One leucine, lying on a strand of the target, has four of the starting binder's side chains gathered around it. The target is a TubC N-terminal docking domain-containing protein from Azomonas agilis, and the binder is an 89-residue minibinder.

Target sequence: MTALTQLIGKGFEVGADGDKILISPAAKLTDETRQWIHNHRSELLAELKRPTIPPHALLVRVANLLGCSGDYLLEQGLLEPCDLEEQAHTDPLVIAEGIHLDPRWIHGRLS

Starting binder: SKIAHERSIVERLFNEQVPFLSAYARYQFLRRLNKYVRENPNKPDEEVKKDLIEIFFEAVEEFGVILPPEKREEIKKKIRRELDDIIEI

Backbone model:
């Protein structure tokens, strides 16, 4: 179990701003947990800066769910390269369903 | 800046508090958040917080119409509290 996973399991949201670790909700943070975070600072920052899924892998997964090519999605503007980086944590099914309902989705069927 | 962490809080609260959200509506909201973050990399933290709250309010009104107005107002109050409850370590 990673340090980040343990913090999330205690009910915190965790982010990074440069070298600073952002913790929410601040009101639930005890001195013990604060000390624990300090002791695991380098590990937490490394985990927070690691991408969850590569952009090309996300594109492939979404395209597979829709029954089309990744190139088609990019060519039609149904996904943009920036979406792939910004939505790396989003379930590919949610993205695919949103595209499926987009009026520009002229594939229309997976048959 | 805190924008990525704040965006994550906004996304989570919206998903938790606006039920029966279609995949389309969730995707459209995520794109609005991500576009804002992409376009405002150097914006001061307090302006970012205000803007994210406004984006959240608009989304609750647009996508939360099935909820009673009192519930929508309750949800709106929660975002302010959560964005104020962040600590740097």
């Amino acid at each position: 179990m990673t340090a980040l996973t343990q913090l999330i399991g205690k009910g915190f949201e965790v982010g990074a701003d440069g070298d600073k670790i952002l913790i929410s909700p601040a009101a639930k943070l005890t001195d013990e947990t604060r000390q624990w975070i300090h002791n695991h600072r380098s590990e937490l920052l490394a985990e927070l800066k690691r991408p969850t899924i590569p952009p090309h892998a996300l594109l492939v997964r979404v395209a597979n769910l829709l029954g089309c090519s990744g190139d088609y999605l990019l060519e039609q503007g149904l996904l943009e390269p920036c979406d792939l980086e910004e939505q790396a944590h989003t379930d590919p099914l949610v993205i695919a369903e949103g595209i499926h309902l987009d009026p520009r989705w002229i594939h229309g069927r997976l048959s | 800046s805190k924008i990525a962490h704040e965006r994550s809080i906004v996304e989570r609260l919206f998903n938790e508090q606006v039920p029966f959200l279609s995949a389309y509506a969730r995707y459209q909201f995520l794109r609005r958040l991500n576009k804002y973050v992409r376009e405002n990399p150097n914006k001061p933290d307090e302006e970012v917080k205000k803007d994210l709250i406004e984006i959240f309010f608009e989304a609750v009104e647009e996508f939360g119409v099935i909820l009673p107005p009192e519930k929508r107002e309750e949800i709106k109050k929660k975002i302010r509290r959560e964005l104020d409850d962040i600590i740097e370590i």

That leucine is target Leu22. The binder's first helix lies against this region, its C-terminal strand pairs with the target's, and its second helix meets a separate, largely helical patch.

The structures and binding effects here are model predictions, and experiments could show otherwise. Each candidate is made from the working design, the best so far, and replaces it only by improving on it. Residues belong to the binder unless marked as the target's.

## Candidate 1: the first helix

What does His5→Lys + Arg12→Lys do?

Result: The pair is predicted to weaken binding sharply, and no reliable pose emerges. His5 had nestled against target Glu13, Val14, Gly15 and Leu22, hydrogen-bonding to Gly15 and Ser24, while Arg12 formed a salt bridge with target Glu13. Flexible lysines may be unable to reproduce that geometry.

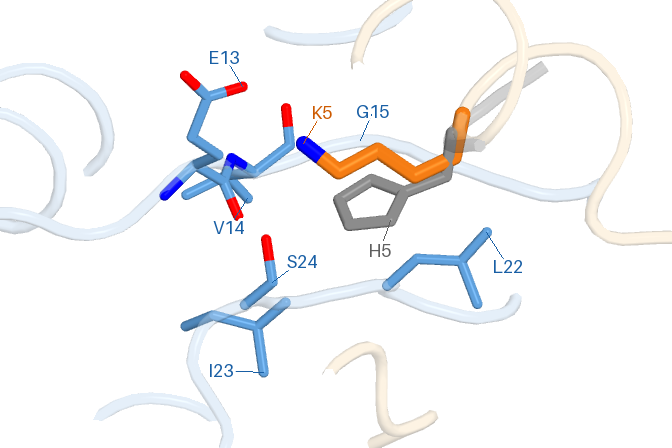
His5→Lys beside target Glu13, Gly15, Leu22 and Ser24, with the old side chain gray, the new one orange and the target blue. In every panel, a dashed line is a polar contact in that particular model; a bond that most other predictions lack is treated as absent in the text.

## Candidate 2: two positive charges

How does Ile9→Arg + Glu88→Lys fare?

Result: Predicted binding is far weaker, with no trustworthy pose. Ile9 had only grazed the target. Glu88 lay against target Lys20 and Leu22, near Asp17, so a lysine there might trade repulsion from Asp17 for repulsion from Lys20.

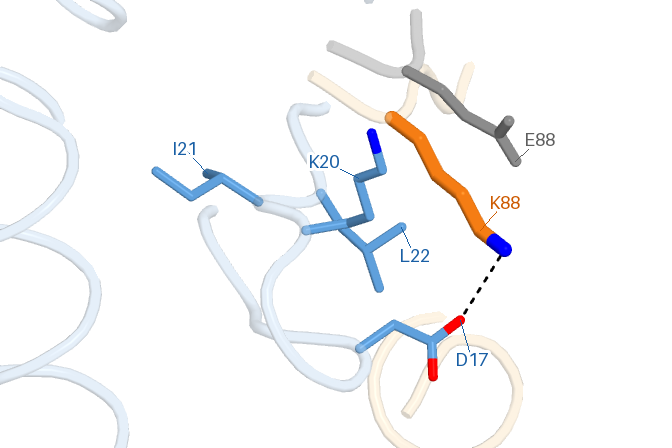
Glu88→Lys near target Asp17, Lys20 and Leu22.

## Candidate 3: approaching the strand

What follows from Glu82→Met + Asp85→Glu?

Result: These changes are predicted to weaken binding. Met82 finds new contacts with target Glu13, Ser24 and Pro25, and Glu85 keeps the aspartate's hydrogen bonds to the backbone of target Ala26 and Ala27. However, His5 loses its bond to target Ser24 and Glu16 nears target Glu13, possibly offsetting the gains.

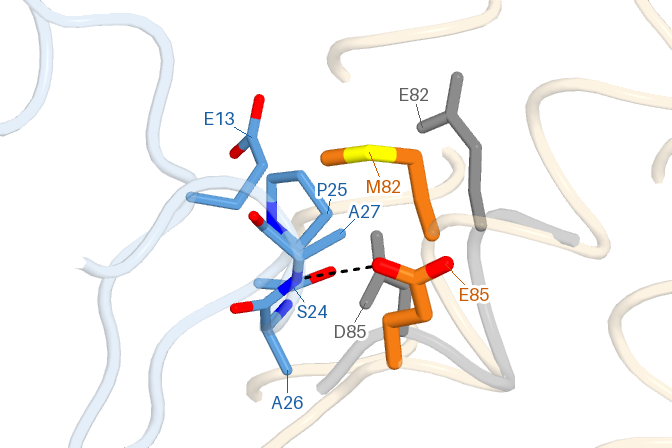
Glu82→Met + Asp85→Glu near target Glu13, Ser24, Pro25 and Ala26.

## Candidate 4: two helices

What about Arg12→Met + Asn34→Lys?

Result: Weaker binding is predicted. Met12 still touches target Glu13 but cannot form a salt bridge. Asn34 had rested on target Glu86, which Lys34 only brushes despite its complementary charge.

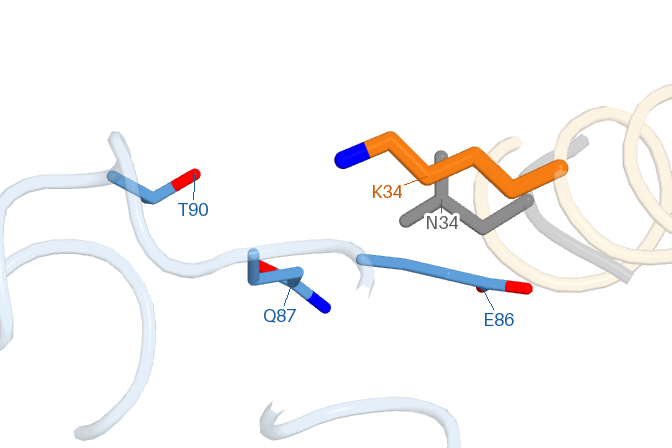
Asn34→Lys near target Glu86, Gln87 and Thr90.

## Candidate 5: polar side chains

How does His5→Gln + Arg12→His affect binding?

Result: The combination is predicted to weaken it. Gln5 hydrogen-bonds to target Ser24 and the backbone of Glu13, Gly15 and Leu22, but packs less widely than the histidine ring. His12 has no lasting hold on the target, and Lys2 and Ile86 leave target Leu22. Extra hydrogen bonds apparently fail to cover these losses.

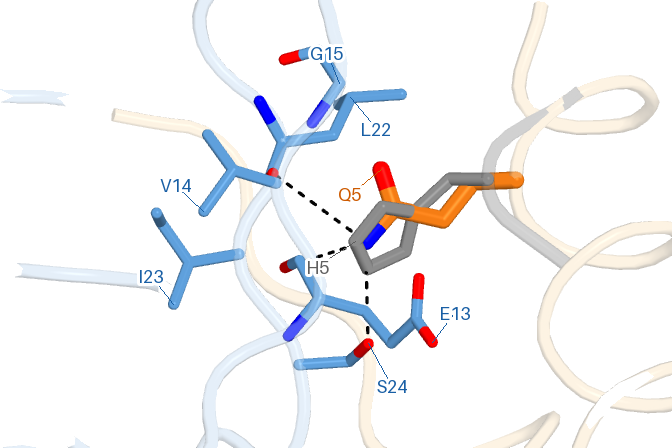
His5→Gln among target Glu13, Gly15, Leu22 and Ser24.

## Candidate 6: helix and strand

What happens with Arg38→Lys + Ile87→Tyr?

Result: Predicted binding is about the same, so neither change is kept. Lys38 gives up the salt bridge to target Glu86. Tyr87 preserves the strand pairing with target Ile23 and extends to Leu29 and Arg34, so loss and gain may cancel.

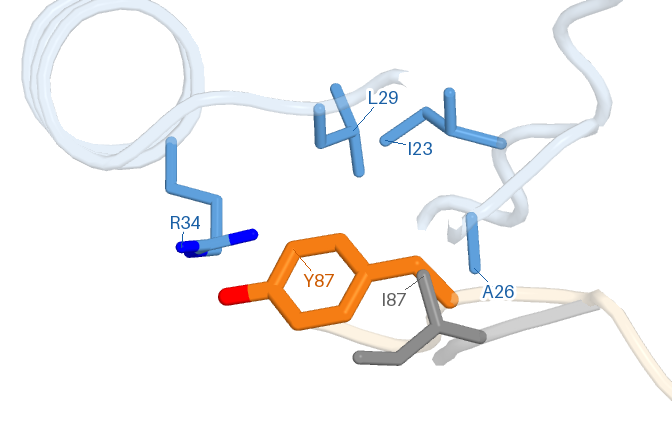
Ile87→Tyr beside target Ile23, Ala26, Leu29 and Arg34.

## Candidate 7: two loops

What does Lys2→Gln + Asp85→Gly bring?

Result: The prediction is weaker binding. Gln2 touches target Leu22 as the lysine did. Gly85 keeps a backbone bond to target Ala26, but loses the aspartate's packing and its side-chain bonds to Ala26 and Ala27. Those bonds probably cap the start of a short target helix, where backbone NH groups need partners.

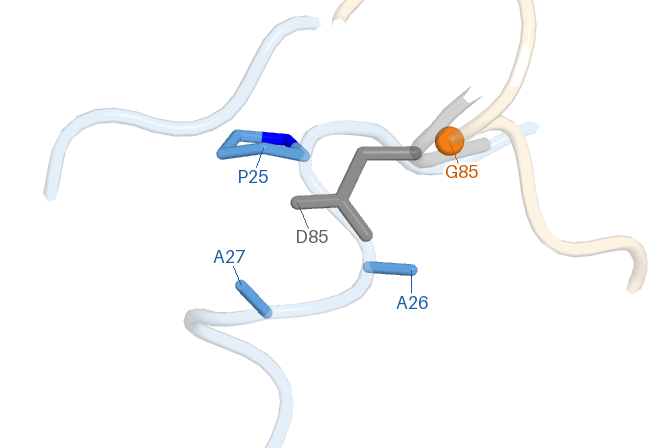
Asp85→Gly beside target Pro25, Ala26 and Ala27.

## Candidate 8: a ring and a hydroxyl

Where does Ile9→His + Arg38→Ser lead?

Result: It is predicted to weaken binding. His9 gains packing on target Glu13 and Ser24, plus a hydrogen bond to the latter. Ser38 still touches target Cys82 but loses the bridge to Glu86. Candidate 6 tolerated that same loss, so the contacts leave the cause unclear.

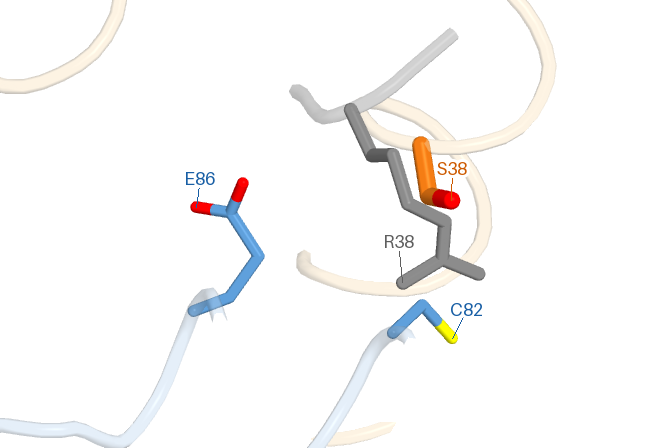
Arg38→Ser near target Cys82 and Glu86.

## Candidate 9: the second helix

How does Tyr27→Leu + Asn34→Ile compare?

Result: Little difference in binding is predicted, and the working design stays. Tyr27 had hydrogen-bonded to target Leu78 and touched Ile95, Gly98 and Ile99, of which Leu27 keeps only Gly98. Ile34 spreads across target Cys82, Glu86 and Gln87, perhaps compensating, though Arg38 loses its salt bridge.

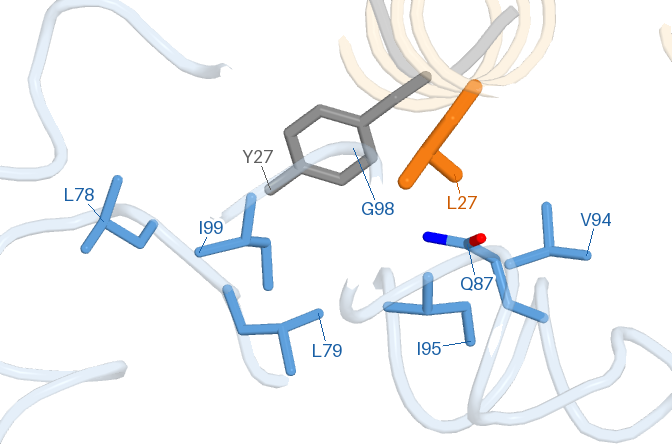
Tyr27→Leu near target Leu78, Ile95, Gly98 and Ile99.

## Candidate 10: the N-terminal end

What comes of Ser1→Pro + Ile9→Phe?

Result: A large drop in binding is predicted, and the pose becomes uncertain. Ser1 had only skimmed target Asp17, and Ile9 target Glu13 and Ser24. A bulky phenylalanine might crowd the first helix away, but there is no dependable structure to check.

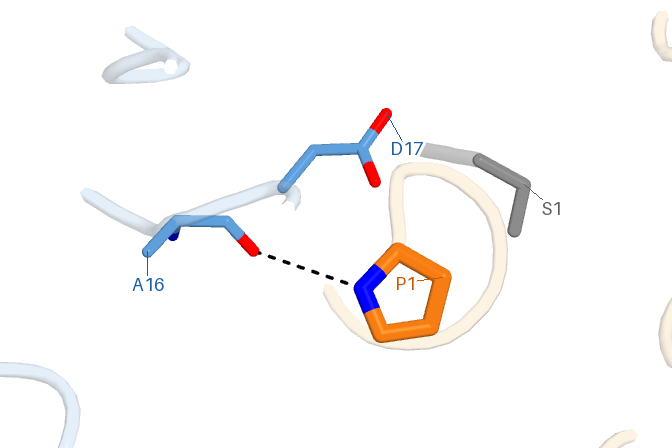
Ser1→Pro near target Ala16 and Asp17.

## Candidate 11: smaller side chains

What is the effect of His5→Asn + Ile89→Val?

Result: Together they are predicted to weaken binding. Val89 retains the isoleucine's contacts and adds target Ile23. Asn5 keeps only target Leu22 and loses both hydrogen bonds, while Lys2 and Ile86 slip off that leucine. Position 5 looks the likelier cause.

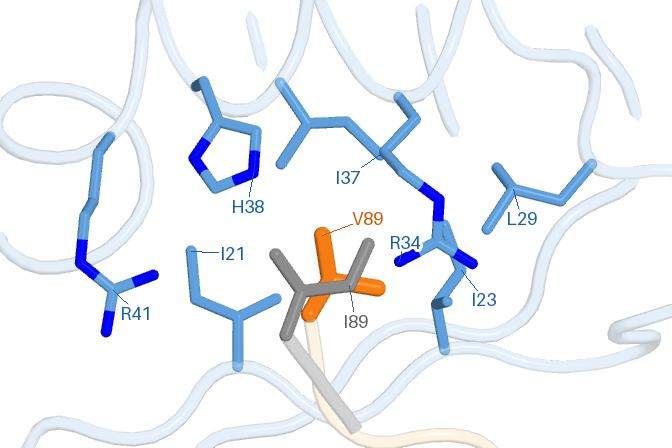
Ile89→Val near target Ile21, Ile23, Ile37 and Arg41.

## Candidate 12: a ring and a shorter acid

How does binding respond to Arg12→Tyr + Glu88→Asp?

Result: It weakens in the prediction. Asp88 forms a salt bridge with target Lys20 and escapes repulsion from Asp17, but no longer reaches Leu22. Tyr12 hardly meets target Glu13, so one salt bridge is exchanged for another, with less packing.

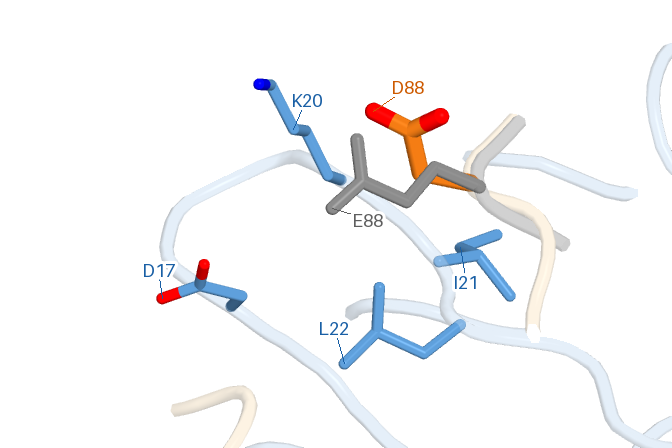
Glu88→Asp near target Asp17, Lys20 and Leu22.

## Candidate 13: adjacent positions

What does Glu11→Arg + Arg12→Gly do?

Result: Binding is predicted to weaken. Moving the arginine one place turns it around the helix, where it merely grazes target Thr90. Gly12 leaves target Glu13 without its partner and may also loosen the helix. Arg38 loses its salt bridge too.

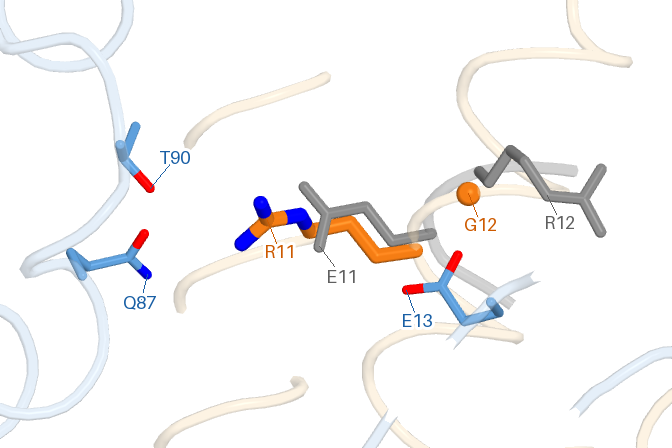
Glu11→Arg + Arg12→Gly with target Glu13, Gln87 and Thr90.

## Candidate 14: a loop and the third helix

How does Lys2→Thr + Glu61→Lys turn out?

Result: The pair is predicted to strengthen binding and becomes the working design. Thr2 touches target Leu22 as before, and position 61 has no stable target contact either way. Ile9 takes over from Arg12 in packing on target Glu13, and Arg38 settles against target Glu86. These small shifts offer no clear explanation.

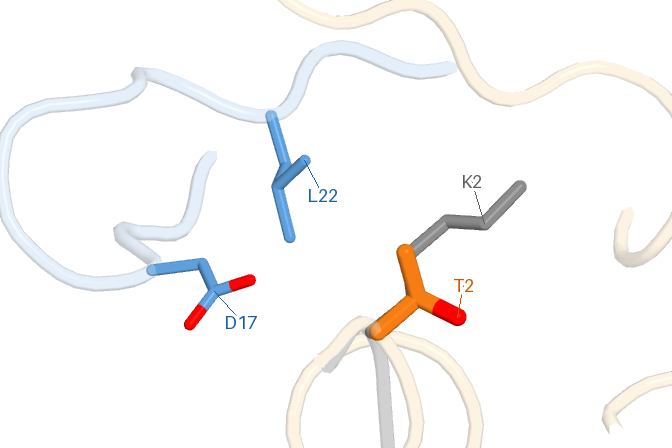
Lys2→Thr near target Asp17 and Leu22.

## Candidate 15: the terminal strand

What happens with Ile87→Glu + Ile89→Leu?

Result: Stronger binding is predicted, and both changes are carried forward. The backbone bonds to target Ile21, Ile23 and Arg41 survive. Glu87 trades packing on target Ile23 and Ala26 for Leu29 and Arg34, forming a salt bridge with the arginine. Leu89 keeps target Ile37 and also reaches Arg34. The pair plausibly suits both the charged tip and the hydrocarbon stem of that arginine.

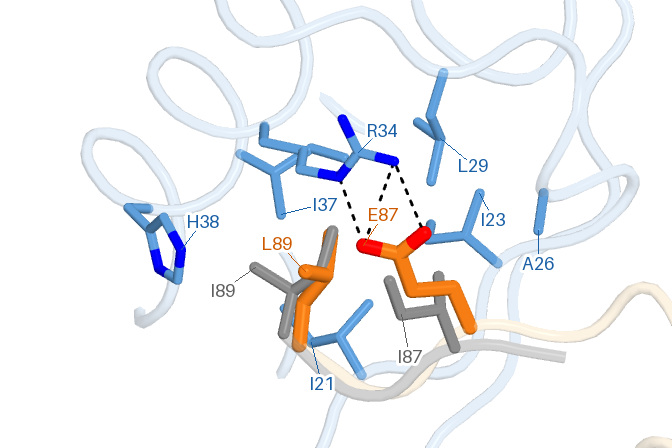
Ile87→Glu + Ile89→Leu around target Leu29, Arg34 and Ile37.

## Candidate 16: two amides

What about His5→Asn + Glu88→Gln?

Result: This is predicted to weaken binding greatly. Asn5 again touches only target Leu22, giving up Glu13, Val14 and the bond to Ser24. In the working design, Glu88 now forms a salt bridge with target Lys20, which neutral Gln88 cannot. Relief from target Asp17's like charge seems insufficient compensation.

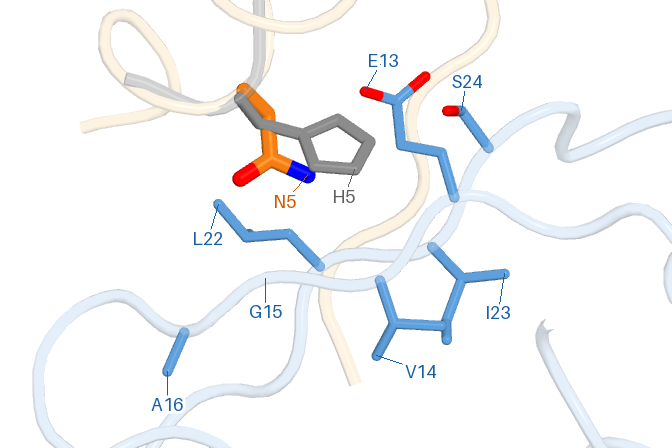
His5→Asn near target Glu13, Val14, Leu22 and Ser24.

## Candidate 17: a loop and the second helix

How does Thr2→Gln + Tyr27→Leu fare?

Result: The changes are predicted to strengthen binding and join the working design. Gln2 stays on target Leu22, while Leu27 keeps target Gly98 and gives up Gln87 and Ile95. Arg31 swaps a salt bridge with target Glu80 for a hydrogen bond to the backbone of Leu78. The smaller leucine may let the helix settle differently, but neither change is tested alone.

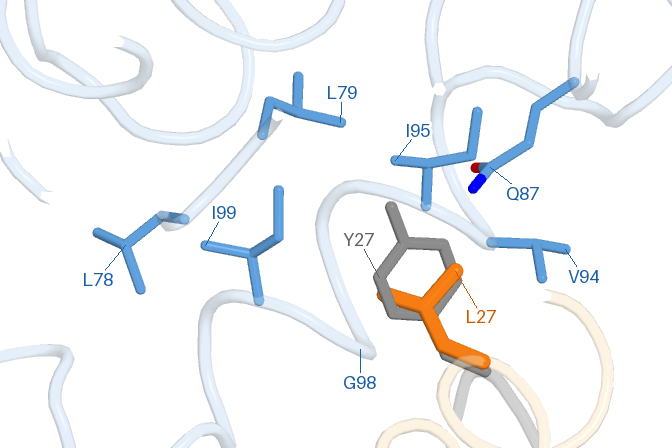
Tyr27→Leu near target Leu78, Gln87, Ile95 and Gly98.

## Candidate 18: the second helix and C-terminus

What follows from Tyr24→Arg + Leu89→Ile?

Result: Predicted binding weakens. Arg24 keeps target Leu101 and Pro103, exchanging Asp102 for Gly98, but lacks a flat ring to lay against them. Ile89 loses target Arg34, consistent with leucine's shape reaching it better. Leu30 also leaves target Gln87.

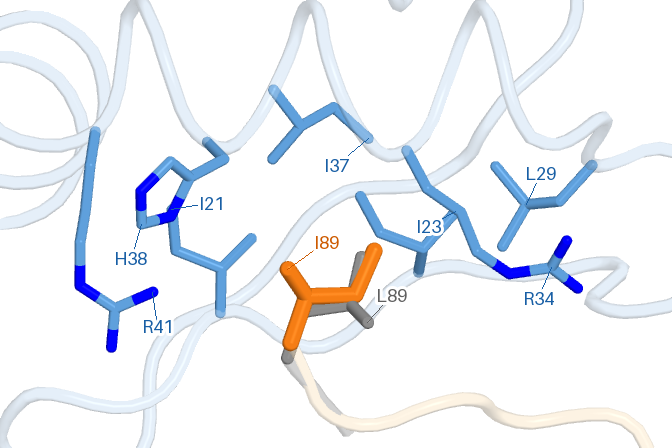
Leu89→Ile near target Ile21, Arg34, Ile37 and Arg41.

## Candidate 19: the third and fourth helices

What does Glu54→Asp + Lys76→Arg do?

Result: Binding is predicted to be essentially unchanged, and the pair is not kept. Both changes preserve charge, and neither position holds a contact with the target before or after.

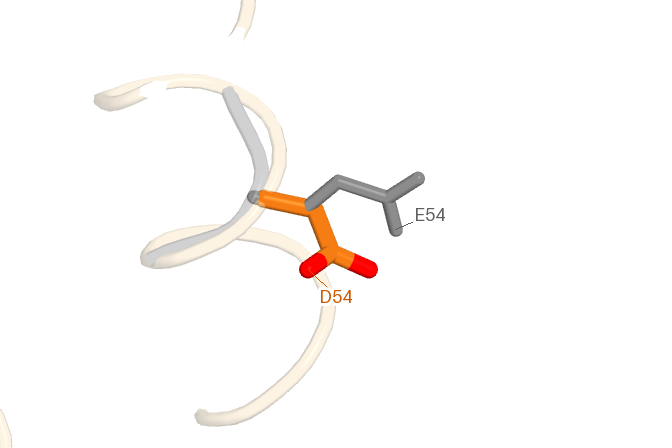
Glu54→Asp, with no target residue near enough to be drawn.

## What the target wants

The best design is candidate 17, which differs from the start by Lys2→Gln + Tyr27→Leu + Glu61→Lys + Ile87→Glu + Ile89→Leu. It is predicted to bind far more strongly, with a confidently modelled interface.

Final binder: SQIAHERSIVERLFNEQVPFLSAYARLQFLRRLNKYVRENPNKPDEEVKKDLIEIFFEAVKEFGVILPPEKREEIKKKIRRELDDIEEL

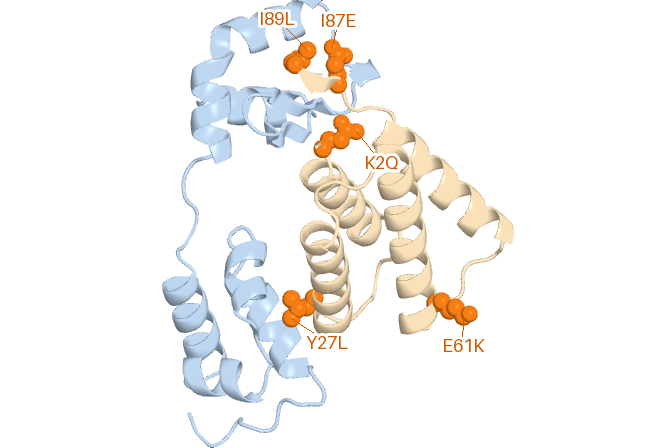
The final complex, with the target pale blue, the binder pale orange and side chains that differ from the start as orange spheres.

Every change came paired, so preferences at single positions are inferences. On the first helix, the predictions favor histidine at 5, packing on the target strand and bonding to its Ser24, and arginine at 12, opposite target Glu13.

At the C-terminus, they favor backbone pairing with target Ile21 and Ile23, with Asp85 capping the target helix at Ala26 and Ala27. Position 88 suits an acid long enough to reach both target Lys20 and Leu22. An acid at 87 and a leucine at 89 together engage target Arg34.

On the second helix, the favored design lays Tyr24 on target Leu101 and Pro103, and pairs Arg31 and Arg38 with target Asp83 and Glu86, although the latter bridge is sometimes dispensable. A compact hydrophobic side chain is enough at 27.

The predictions argue against replacing His5, Arg12, Asp85 or Glu88, or putting arginine or a ring at position 9, since every candidate that did so is modelled to bind more weakly.